# Shaping a minibinder against GloC

The target is the hydroxyacylglutathione hydrolase GloC from Bacteroidales. Its site combines loops and helices, with many nonpolar side chains and several charged ones.

Target sequence: MTNNLTLKTFTVNFIEENCYVLSDATREAVIVDCGAFFPEEQAAIRQYVEEQQLDVRHLLCTHGHFDHVFGVQFIHDTYGILPEMCVDEVDTYRHSGEQMRQFLHRDLPLSLPEPGTTFTEGDVITFGTHTLRIIATPGHTPGGVCFYCPEAGILLSGDSLFRREIGRCDLPGGSEPTLVKALKDKIVNALPADTTVYSGHGPATTVGEERQENYYLQ

The binder has 91 residues and is the first baseline, the best design so far against which a variant is compared.

Starting sequence: GVEQKITVKQDSDDPEFQKLVRLLVRFLAWLIQVLNEEDLREILGQIAERIGISIEPSFPGEHEVELLVEVPYSVFERLRAFIEDVFARVR

A model of the two together, with the target as the first chain:
């Protein structure tokens, strides 16, 4: 079967973050937004990779908030790869332990490896016979991106676009006008309507649905 | 890591309430792993007061934490609001 992509979702950690494992018939795989904090979540991912005989080529971050990077050290320790993210997101990633500071009155002691390769808009990541195109959607964070796979008609939107919502923009480095413009110009008015959107939290949607029904994008 | 045991006493079969209790338990399990004993006691006390529940920690060994958590159905709306506030901090 040509262009047959497998997308496996692991909903993990206390915020119900969606970690995605993409693979195709070649067994080459990418892991996107590994937020697996708890040992049973990490074991489930490791078991899936082993059972499917996947060759994990990339660890990708849509953005650097802590719930999307809890499992980055685990992936690095297990598969020997470093996280890849937008160059403009490196500061957010390095400071992700500060996100709960106002609630906890202290920073989290997260163990995060140095970033691997960084990328910018227009760069392309390959695995098997598929590509992920980098689309910059700043506004939830300064360097937030979406990954678009044209061969499979899917978009991994992180926390930029949700079903009927957009990422909050009032955290440090956020800007709602910036996010809305990027989503309108690059996603909902640019990509095919039948593109399936897999976000960092919550259920899947489509570009066409969000073009018509997302209040923030009218 | 820290060995942990969280025991929950709750009094409803409402699926939405049970989901919120599971999310609370996962949040508490995370706090056990990231906070020292002094900070954990302080933060658990604040959470218990805010939701209106009982959270009783014990520290049977140097790297062991046990929590007894009582979540009556009467706190449903306060529990929902707390969980939503925690999620709002990162979404």
């Amino acid at each position: 079967m040509t262009n047959n992509l497998t997308l496996k979702t692991f909903t993990v950690n206390f915020i119900e973050e969606n970690c995605y494992v993409l693979s195709d018939a070649t067994r080459e795989a990418v892991i996107v937004d590994c937020g697996a904090f708890f040992p049973e979540e990490q074991a489930a991912i490791r078991q899936y990779v082993e059972e499917q005989q996947l060759d994990v080529r990339h660890l990708l971050c849509t953005h650097g908030h802590f719930d999307h990077v809890f499992g980055v050290q685990f992936i690095h320790d297990t598969y020997g790869i470093l996280p890849e993210m937008c160059v403009d997101e490196v500061d957010t990633y390095r400071h992700s332990g500060e996100q709960m500071r106002q609630f906890l009155h202290r920073d989290l002691p997260l163990s995060l490896p140095e970033p691997g390769t960084t990328f910018t808009e227009g760069d392309v990541i390959t695995f098997g016979t598929h590509t992920l195109r980098i689309i910059a959607t700043p506004g939830h964070t300064p360097g937030g991106v979406c990954f678009y796979c044209p061969e499979a008609g899917i978009l991994l939107s992180g926390d930029s676009l949700f079903r009927r919502e957009i990422g909050r923009c009032d955290l440090p480095g956020g800007s709602e006008p910036t996010l809305v413009k990027a989503l309108k110009d690059k996603i909902v008015n640019a990509l095919p309507a039948d593109t399936t959107v897999y976000s960092g939290h919550g259920p899947a949607t489509t570009v066409g649905e969000e073009r018509q029904e997302n209040y923030y994008l009218q | 890591g820290v060995e942990q045991k969280i025991t929950v006493k709750q009094d409803s079969d409402d699926p939405e309430f049970q989901k919120l209790v599971r999310l609370l338990v996962r949040f508490l399990a995370w706090l056990i792993q990231v906070l020292n004993e002094e900070d954990l006691r302080e933060i658990l006390g604040q959470i218990a007061e805010r939701i209106g529940i009982s959270i009783e920690p014990s520290f049977p060994g140097e790297h062991e934490v046990e929590l007894l958590v009582e979540v009556p159905y009467s706190v449903f709306e306060r529990l929902r609001a707390f969980i939503e506030d925690v999620f709002a901090r990162v979404r």

All structures and binding outcomes here come from computation, and none has been measured.

## Helix 3, helix 1 and the adjoining loop

Does the Val90Arg variant lose affinity for the target?

Result: Yes, predicted affinity is lost. Val90, on binder helix 3, nestles against target Ile15, Phe66 and Asp67. Arginine gives up those contacts and only grazes target Phe162 and Arg168, while binder Arg89 leaves target Met100. A long, charged side chain seems poorly suited to this spot.

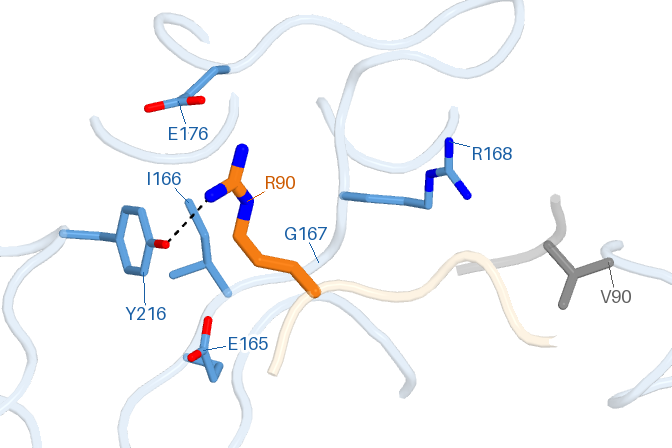
Val90Arg, with the old binder laid onto the new pose, shows the old side chain in gray, the new in orange, and target Glu165, Ile166, Gly167, Arg168, Glu176 and Tyr216 in blue. The close-ups each come from a single predicted structure, whose polar contacts are dashed; a bond that most other predictions lack is treated as absent in the text.

Could Asn36Asp cost the binder some of its grip on the target?

Result: No, the modelled grip stays about as before. Asn36, in the binder loop after helix 1, only brushes target Arg106, and aspartate finds no lasting partner. Contacts with target Met100 and Asp67 lapse elsewhere without evident cost. The edit is not kept.

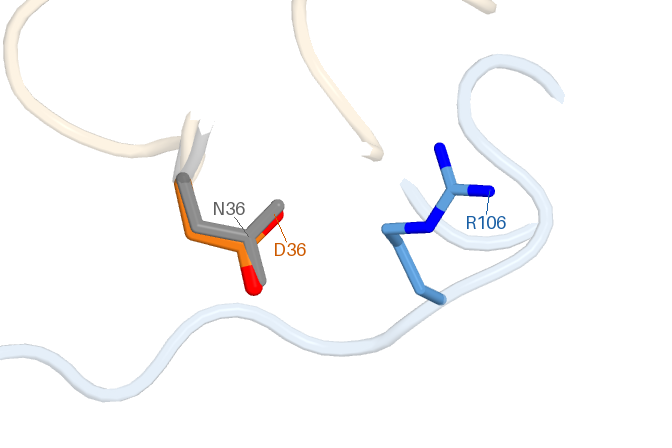
Asn36Asp is shown with target Arg106.

Answer with up, down, or flat: how does the Trp30Glu variant affect binding?

Result: Down, and by a large predicted margin. Trp30, on binder helix 1, lies among target Phe14, Phe37, Phe70, Met100, Leu104 and Leu108. Glutamate touches target Phe14, Phe37 and Phe38 and hydrogen-bonds to the Phe14 backbone, but loses the rest. That bond probably cannot repay the cost of placing a charge in an oily pocket.

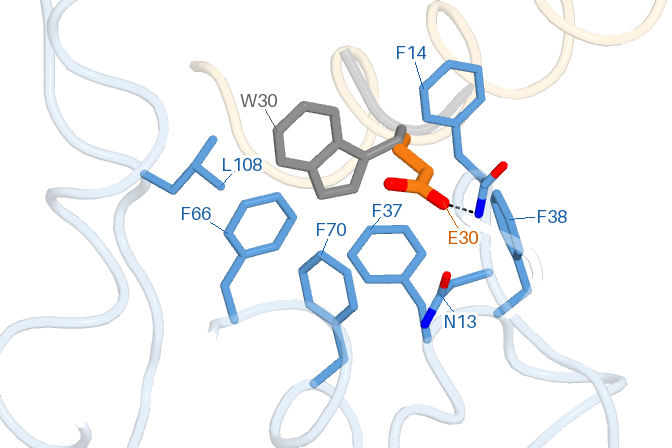
Trp30Glu is shown with target Asn13, Phe14, Phe37, Phe38, Phe66, Phe70 and Leu108.

Does the Leu35Ile variant lose affinity for the target?

Result: No, computed affinity is essentially preserved. Either isomer rests against target Arg106 from the binder's loop, so the branching appears to matter little. Binder Leu31 also reaches target Leu104, without clear benefit, and the baseline stands.

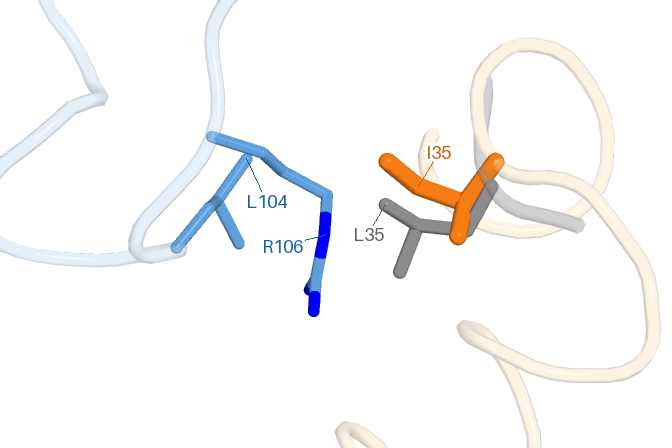
Leu35Ile is shown with target Leu104 and Arg106.

Could Lys19Leu, Arg26Leu, Phe27His and Phe82Trp together cost the binder some of its grip?

Result: Yes, the predicted grip loosens greatly. On baseline helix 1, Lys19 skims target Glu16, Arg26 meets target Phe14 and Phe38 and pairs with Glu41, and Phe27 contacts target Phe14, Met100 and Phe103. Binder Phe82, on helix 3, also meets target Phe103. The variant cannot be placed reliably, so its contacts are unknown. Removing a salt bridge and disturbing an aromatic cluster are plausible causes, but no edit can be singled out.

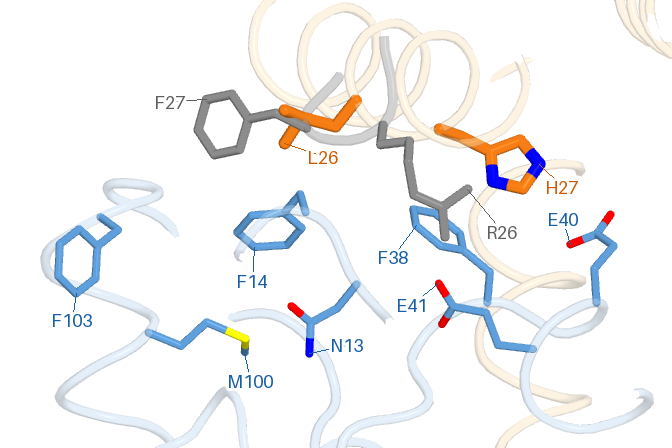
Arg26Leu and Phe27His are shown with target Asn13, Phe14, Phe38, Glu40, Glu41, Met100 and Phe103.

## The binder's C-terminal end and helix 2

Up, down, or flat: how does the variant with Leu23Asp, Arg26Lys, Val90Arg and Arg91Gly affect binding?

Result: Down, in the prediction. Binder Asp23 puts a like charge beside target Glu16, where leucine rests in the baseline, and Arg90 does the same beside target Arg168. Gly91 loses the terminal arginine's hydrogen bonds to target Ile15, Arg168 and His201. Binder Lys26 pairs with target Glu16 instead of Glu41. Repulsion and lost anchoring may both contribute, though Val90Arg is unfavorable even alone.

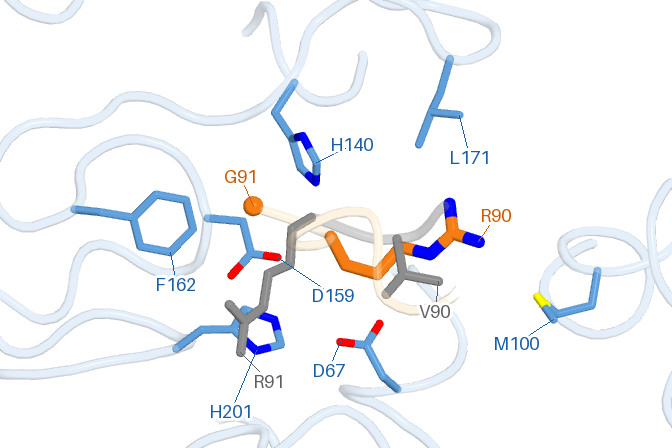
Val90Arg and Arg91Gly are shown with target Asp67, Met100, His140, Asp159, Phe162, Leu171 and His201.

Does the variant with Arg26Tyr, Val34Gly, Phe87Val and Val90Asn lose affinity?

Result: Yes, affinity is predicted to fall. Binder Tyr26 keeps target Phe14 and Phe38 but loses the salt bridge. The smaller Gly34 and Val87 now scarcely reach target Leu108 and Ile15, respectively. Binder Asn90 retains target Ile15 and Phe66 and hydrogen-bonds to Gln99, which apparently does not offset the combined losses.

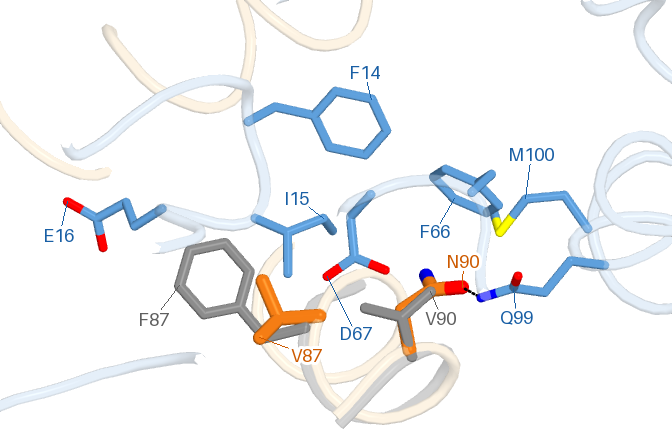
Val90Asn and Phe87Val are shown with target Phe14, Ile15, Glu16, Phe66, Asp67, Gln99 and Met100.

Could Ala88Tyr cost the binder some of its grip?

Result: No, the expected grip is much the same. This helix 3 position hydrogen-bonds to target Arg168 through its backbone, which either residue can do. The tyrosine ring also leans on that arginine, to no clear advantage, so alanine stays.

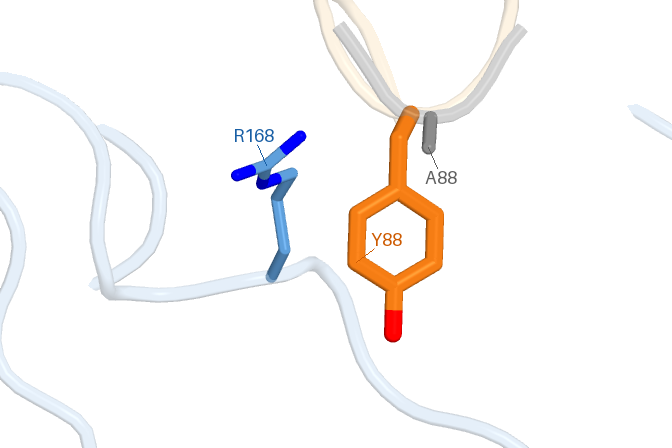
Ala88Tyr is shown with target Arg168.

Up, down, or flat: how does the Ile43Leu variant affect binding?

Result: Flat, as modelled. Ile43, on binder helix 2, sits against target Leu104, whereas leucine only brushes it and Phe103. That contact seems to contribute little, and the baseline keeps isoleucine.

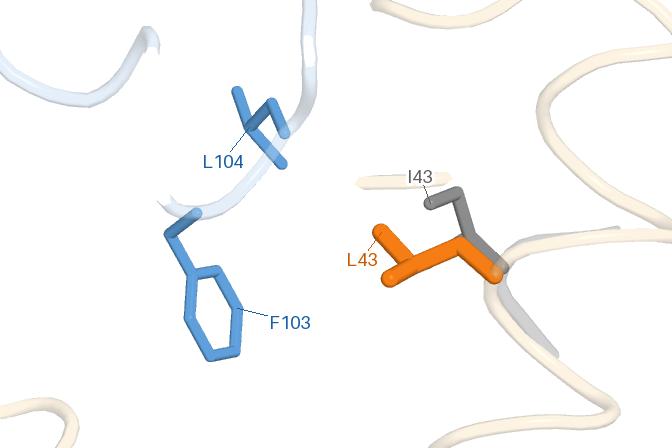
Ile43Leu is shown with target Phe103 and Leu104.

Does the variant with Asn36Trp, Ala88Trp, Val90His and Arg91Phe lose affinity?

Result: Yes, computed affinity drops. Binder Trp36 finds no stable partner, while Trp88 keeps the backbone bond and lies against target Arg168. His90 exchanges target Asp67 for Met100. Phe91 touches target Ile15, Phe162 and His201 but lacks arginine's hydrogen bonds. Aromatic bulk may be a poor substitute for those bonds, although the edits are not separated here.

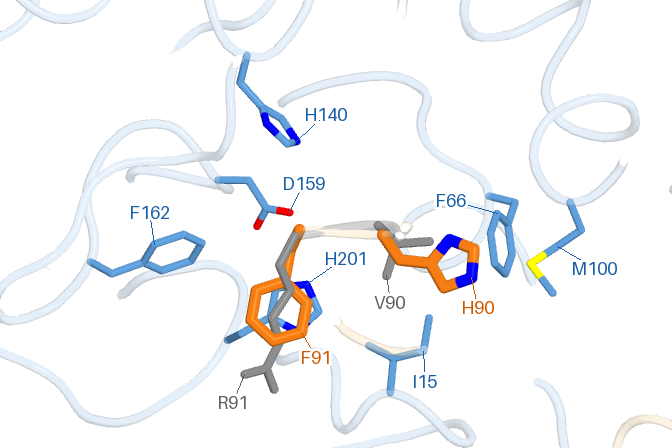
Arg91Phe and Val90His are shown with target Ile15, Phe66, Met100, His140, Asp159, Phe162 and His201.

## Around the target's Phe14 to Glu16 loop

Could Lys19Arg cost the binder some of its grip?

Result: No, the predicted grip hardly changes. Arginine turns a glancing contact between binder helix 1 and target Glu16 into a salt bridge. Such pairs often yield little when water competes for both charges, which may apply here. Lysine stays.

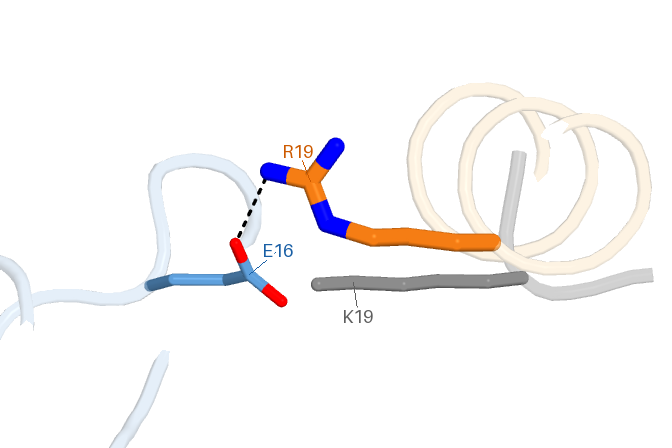
Lys19Arg is shown with target Glu16.

Up, down, or flat: how does the Trp30Phe variant affect binding?

Result: Up, by prediction, and this variant becomes the baseline. Phenylalanine keeps target Phe14, Phe37, Phe70 and Leu108 but releases Met100 and Leu104, and binder Leu31 picks up the latter. Taken with Trp30Glu, this suggests that the pocket favors a nonpolar ring and accommodates the smaller one more comfortably.

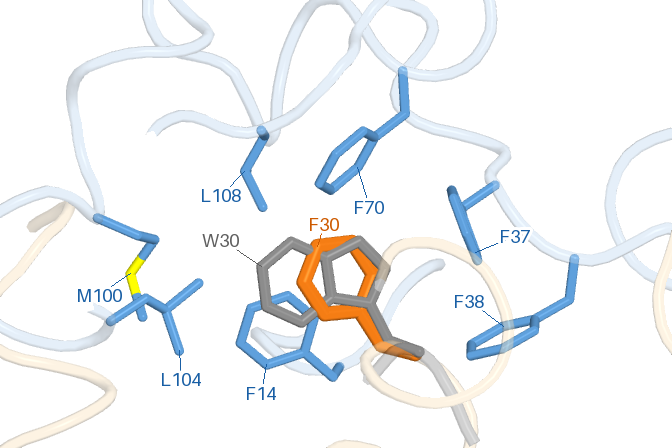
Trp30Phe is shown with target Phe14, Phe37, Phe38, Phe70, Met100, Leu104 and Leu108.

Does the Arg22Gln variant lose affinity for the target?

Result: No, modelled affinity holds about level. Neither side chain at this helix 1 position engages the target consistently, which probably explains why the charge is dispensable. The edit is not carried forward.

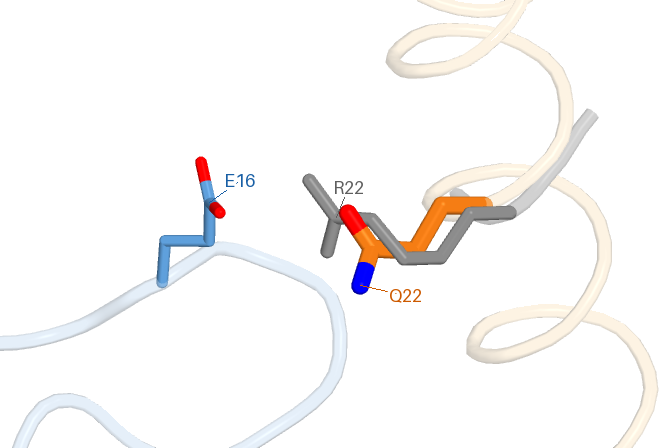
Arg22Gln is shown with target Glu16.

Could Phe87His cost the binder some of its grip?

Result: No, the predicted grip tightens, and His87 joins Phe30 in the baseline. On helix 3, histidine preserves phenylalanine's contact with target Ile15, reaches Glu16 and hydrogen-bonds to the Phe14 backbone. Binder Arg91 regains hydrogen bonds to target Ile15 and His201, while Ile43 leaves target Arg106. A ring with polar atoms seems to suit this loop's available backbone.

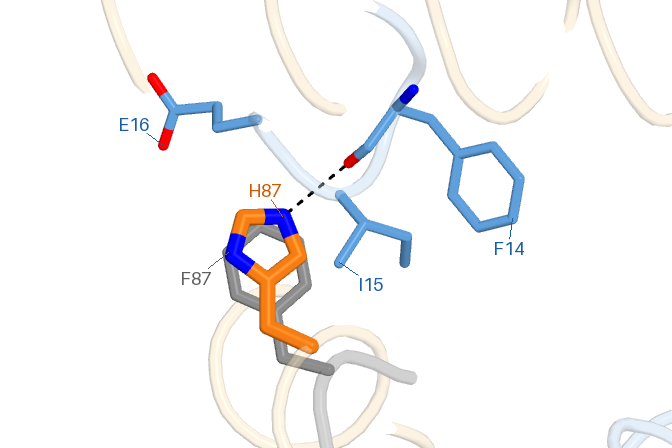
Phe87His is shown with target Phe14, Ile15 and Glu16.

## Helix 1 and the surface around target Arg106

Up, down, or flat: how does the variant with Lys19His, Arg26Thr, Leu35Phe and Glu84Asp affect binding?

Result: Up, as computed, and all four edits enter the baseline. Where binder Leu35 meets only target Arg106, Phe35 also covers Leu104, Leu108 and Pro109. Binder His19 hydrogen-bonds to target Glu16, replacing the salt bridge that lysine makes in the preceding baseline. Thr26 keeps target Phe14 and Phe38 but forfeits salt bridges to Glu40 and Glu41. Binder position 84 has no steady partner either way.

Elsewhere, binder Ile43 and Asp85 meet target Arg106 and Phe103, respectively, and binder Arg89 nears the like charge of target Arg168. Broader nonpolar contact from Phe35 is a plausible source of the gain, but no variant isolates it.

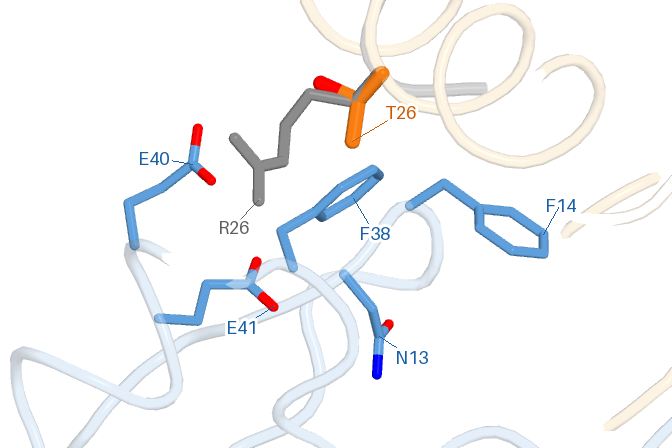
Arg26Thr is shown with target Asn13, Phe14, Phe38, Glu40 and Glu41.

Does the variant with His19Phe, Leu23Phe, Ile43Leu and Arg50His lose affinity?

Result: Yes, predicted affinity falls sharply. Binder positions 19 and 23 both let go of target Glu16, with Phe23 turning to target Phe14. On helix 2, Leu43 adds target Leu104, and His50 loses a faint touch on target Phe103. Binder His87 also loses its hydrogen bond, and Phe27 and Phe35 part from target Met100 and Pro109, respectively. Since Ile43Leu is neutral in the starting design, the new helix 1 rings may be unsettling the fit, though that remains an inference.

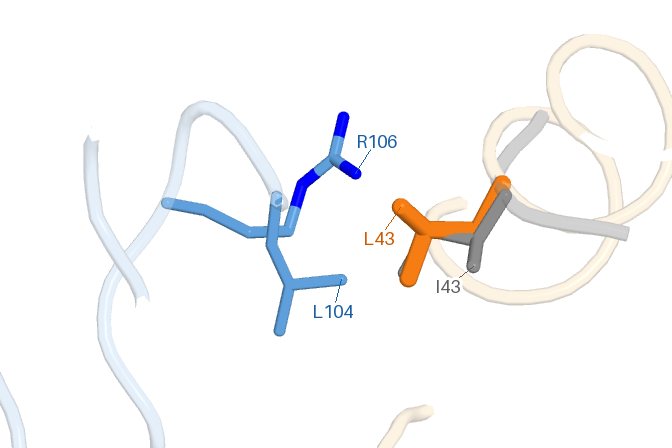
Ile43Leu is shown with target Leu104 and Arg106.

Could Glu42Lys cost the binder some of its grip?

Result: No, the modelled grip stays roughly as before. Glu42, on binder helix 2, forms a salt bridge with target Arg106, whereas lysine lies against it with a like charge. The contacts do not explain why this reversal is tolerated. The baseline keeps glutamate.

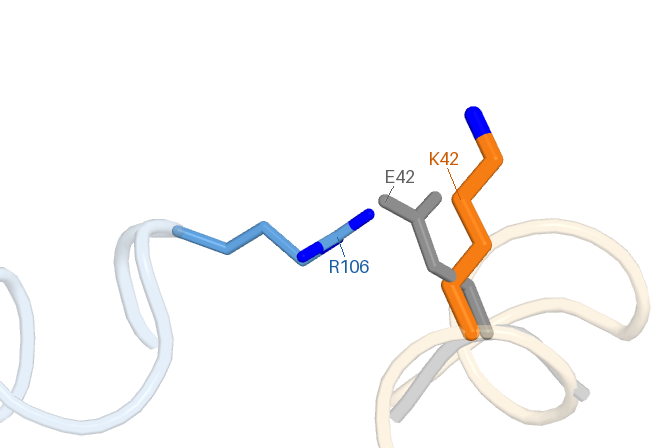
Glu42Lys is shown with target Arg106.

## The whole interface

The best design carries Lys19His, Arg26Thr, Trp30Phe, Leu35Phe, Glu84Asp and Phe87His. It is predicted to bind far better than the start, with a confidently modelled interface.

Final sequence: GVEQKITVKQDSDDPEFQHLVRLLVTFLAFLIQVFNEEDLREILGQIAERIGISIEPSFPGEHEVELLVEVPYSVFERLRAFIDDVHARVR

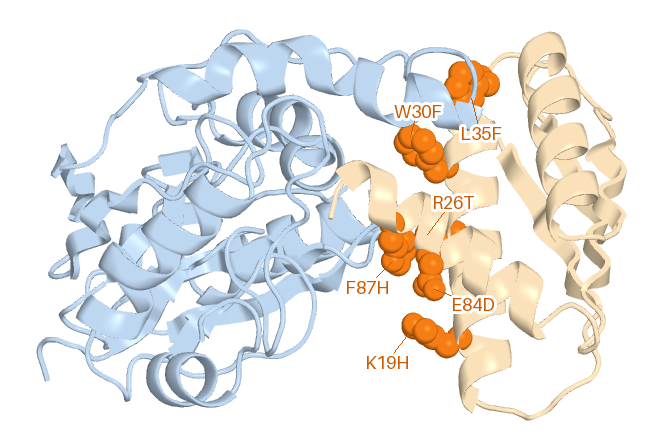
The final complex shows the target in pale blue, the binder in pale orange, and side chains that differ from the start as orange spheres.

The predictions favor a binder that covers the target's nonpolar surface with aromatic side chains. Binder Phe30 occupies the pocket lined by target Phe14, Phe37, Phe70 and Leu108, where it does better than tryptophan and far better than glutamate. Binder Phe27 and Phe82 meet target Phe103, and Phe35 spans the target's Arg106 loop, though support for these three comes only from combined edits.

At the binder's C-terminal end, the predictions favor a hydrogen-bonding ring at 87, compact valine at 90 and, less certainly, arginine at 91. Near target Glu16, they lean toward a polar residue at binder position 19 and leucine at 23. Individual salt bridges from binder positions 19 and 42 appear to matter little. The clearest choices to avoid are an acid at 30 and arginine at 90, while combined edits also caution against large nonpolar rings at 19 and 23 together and against stripping the hydrogen bonds from 91.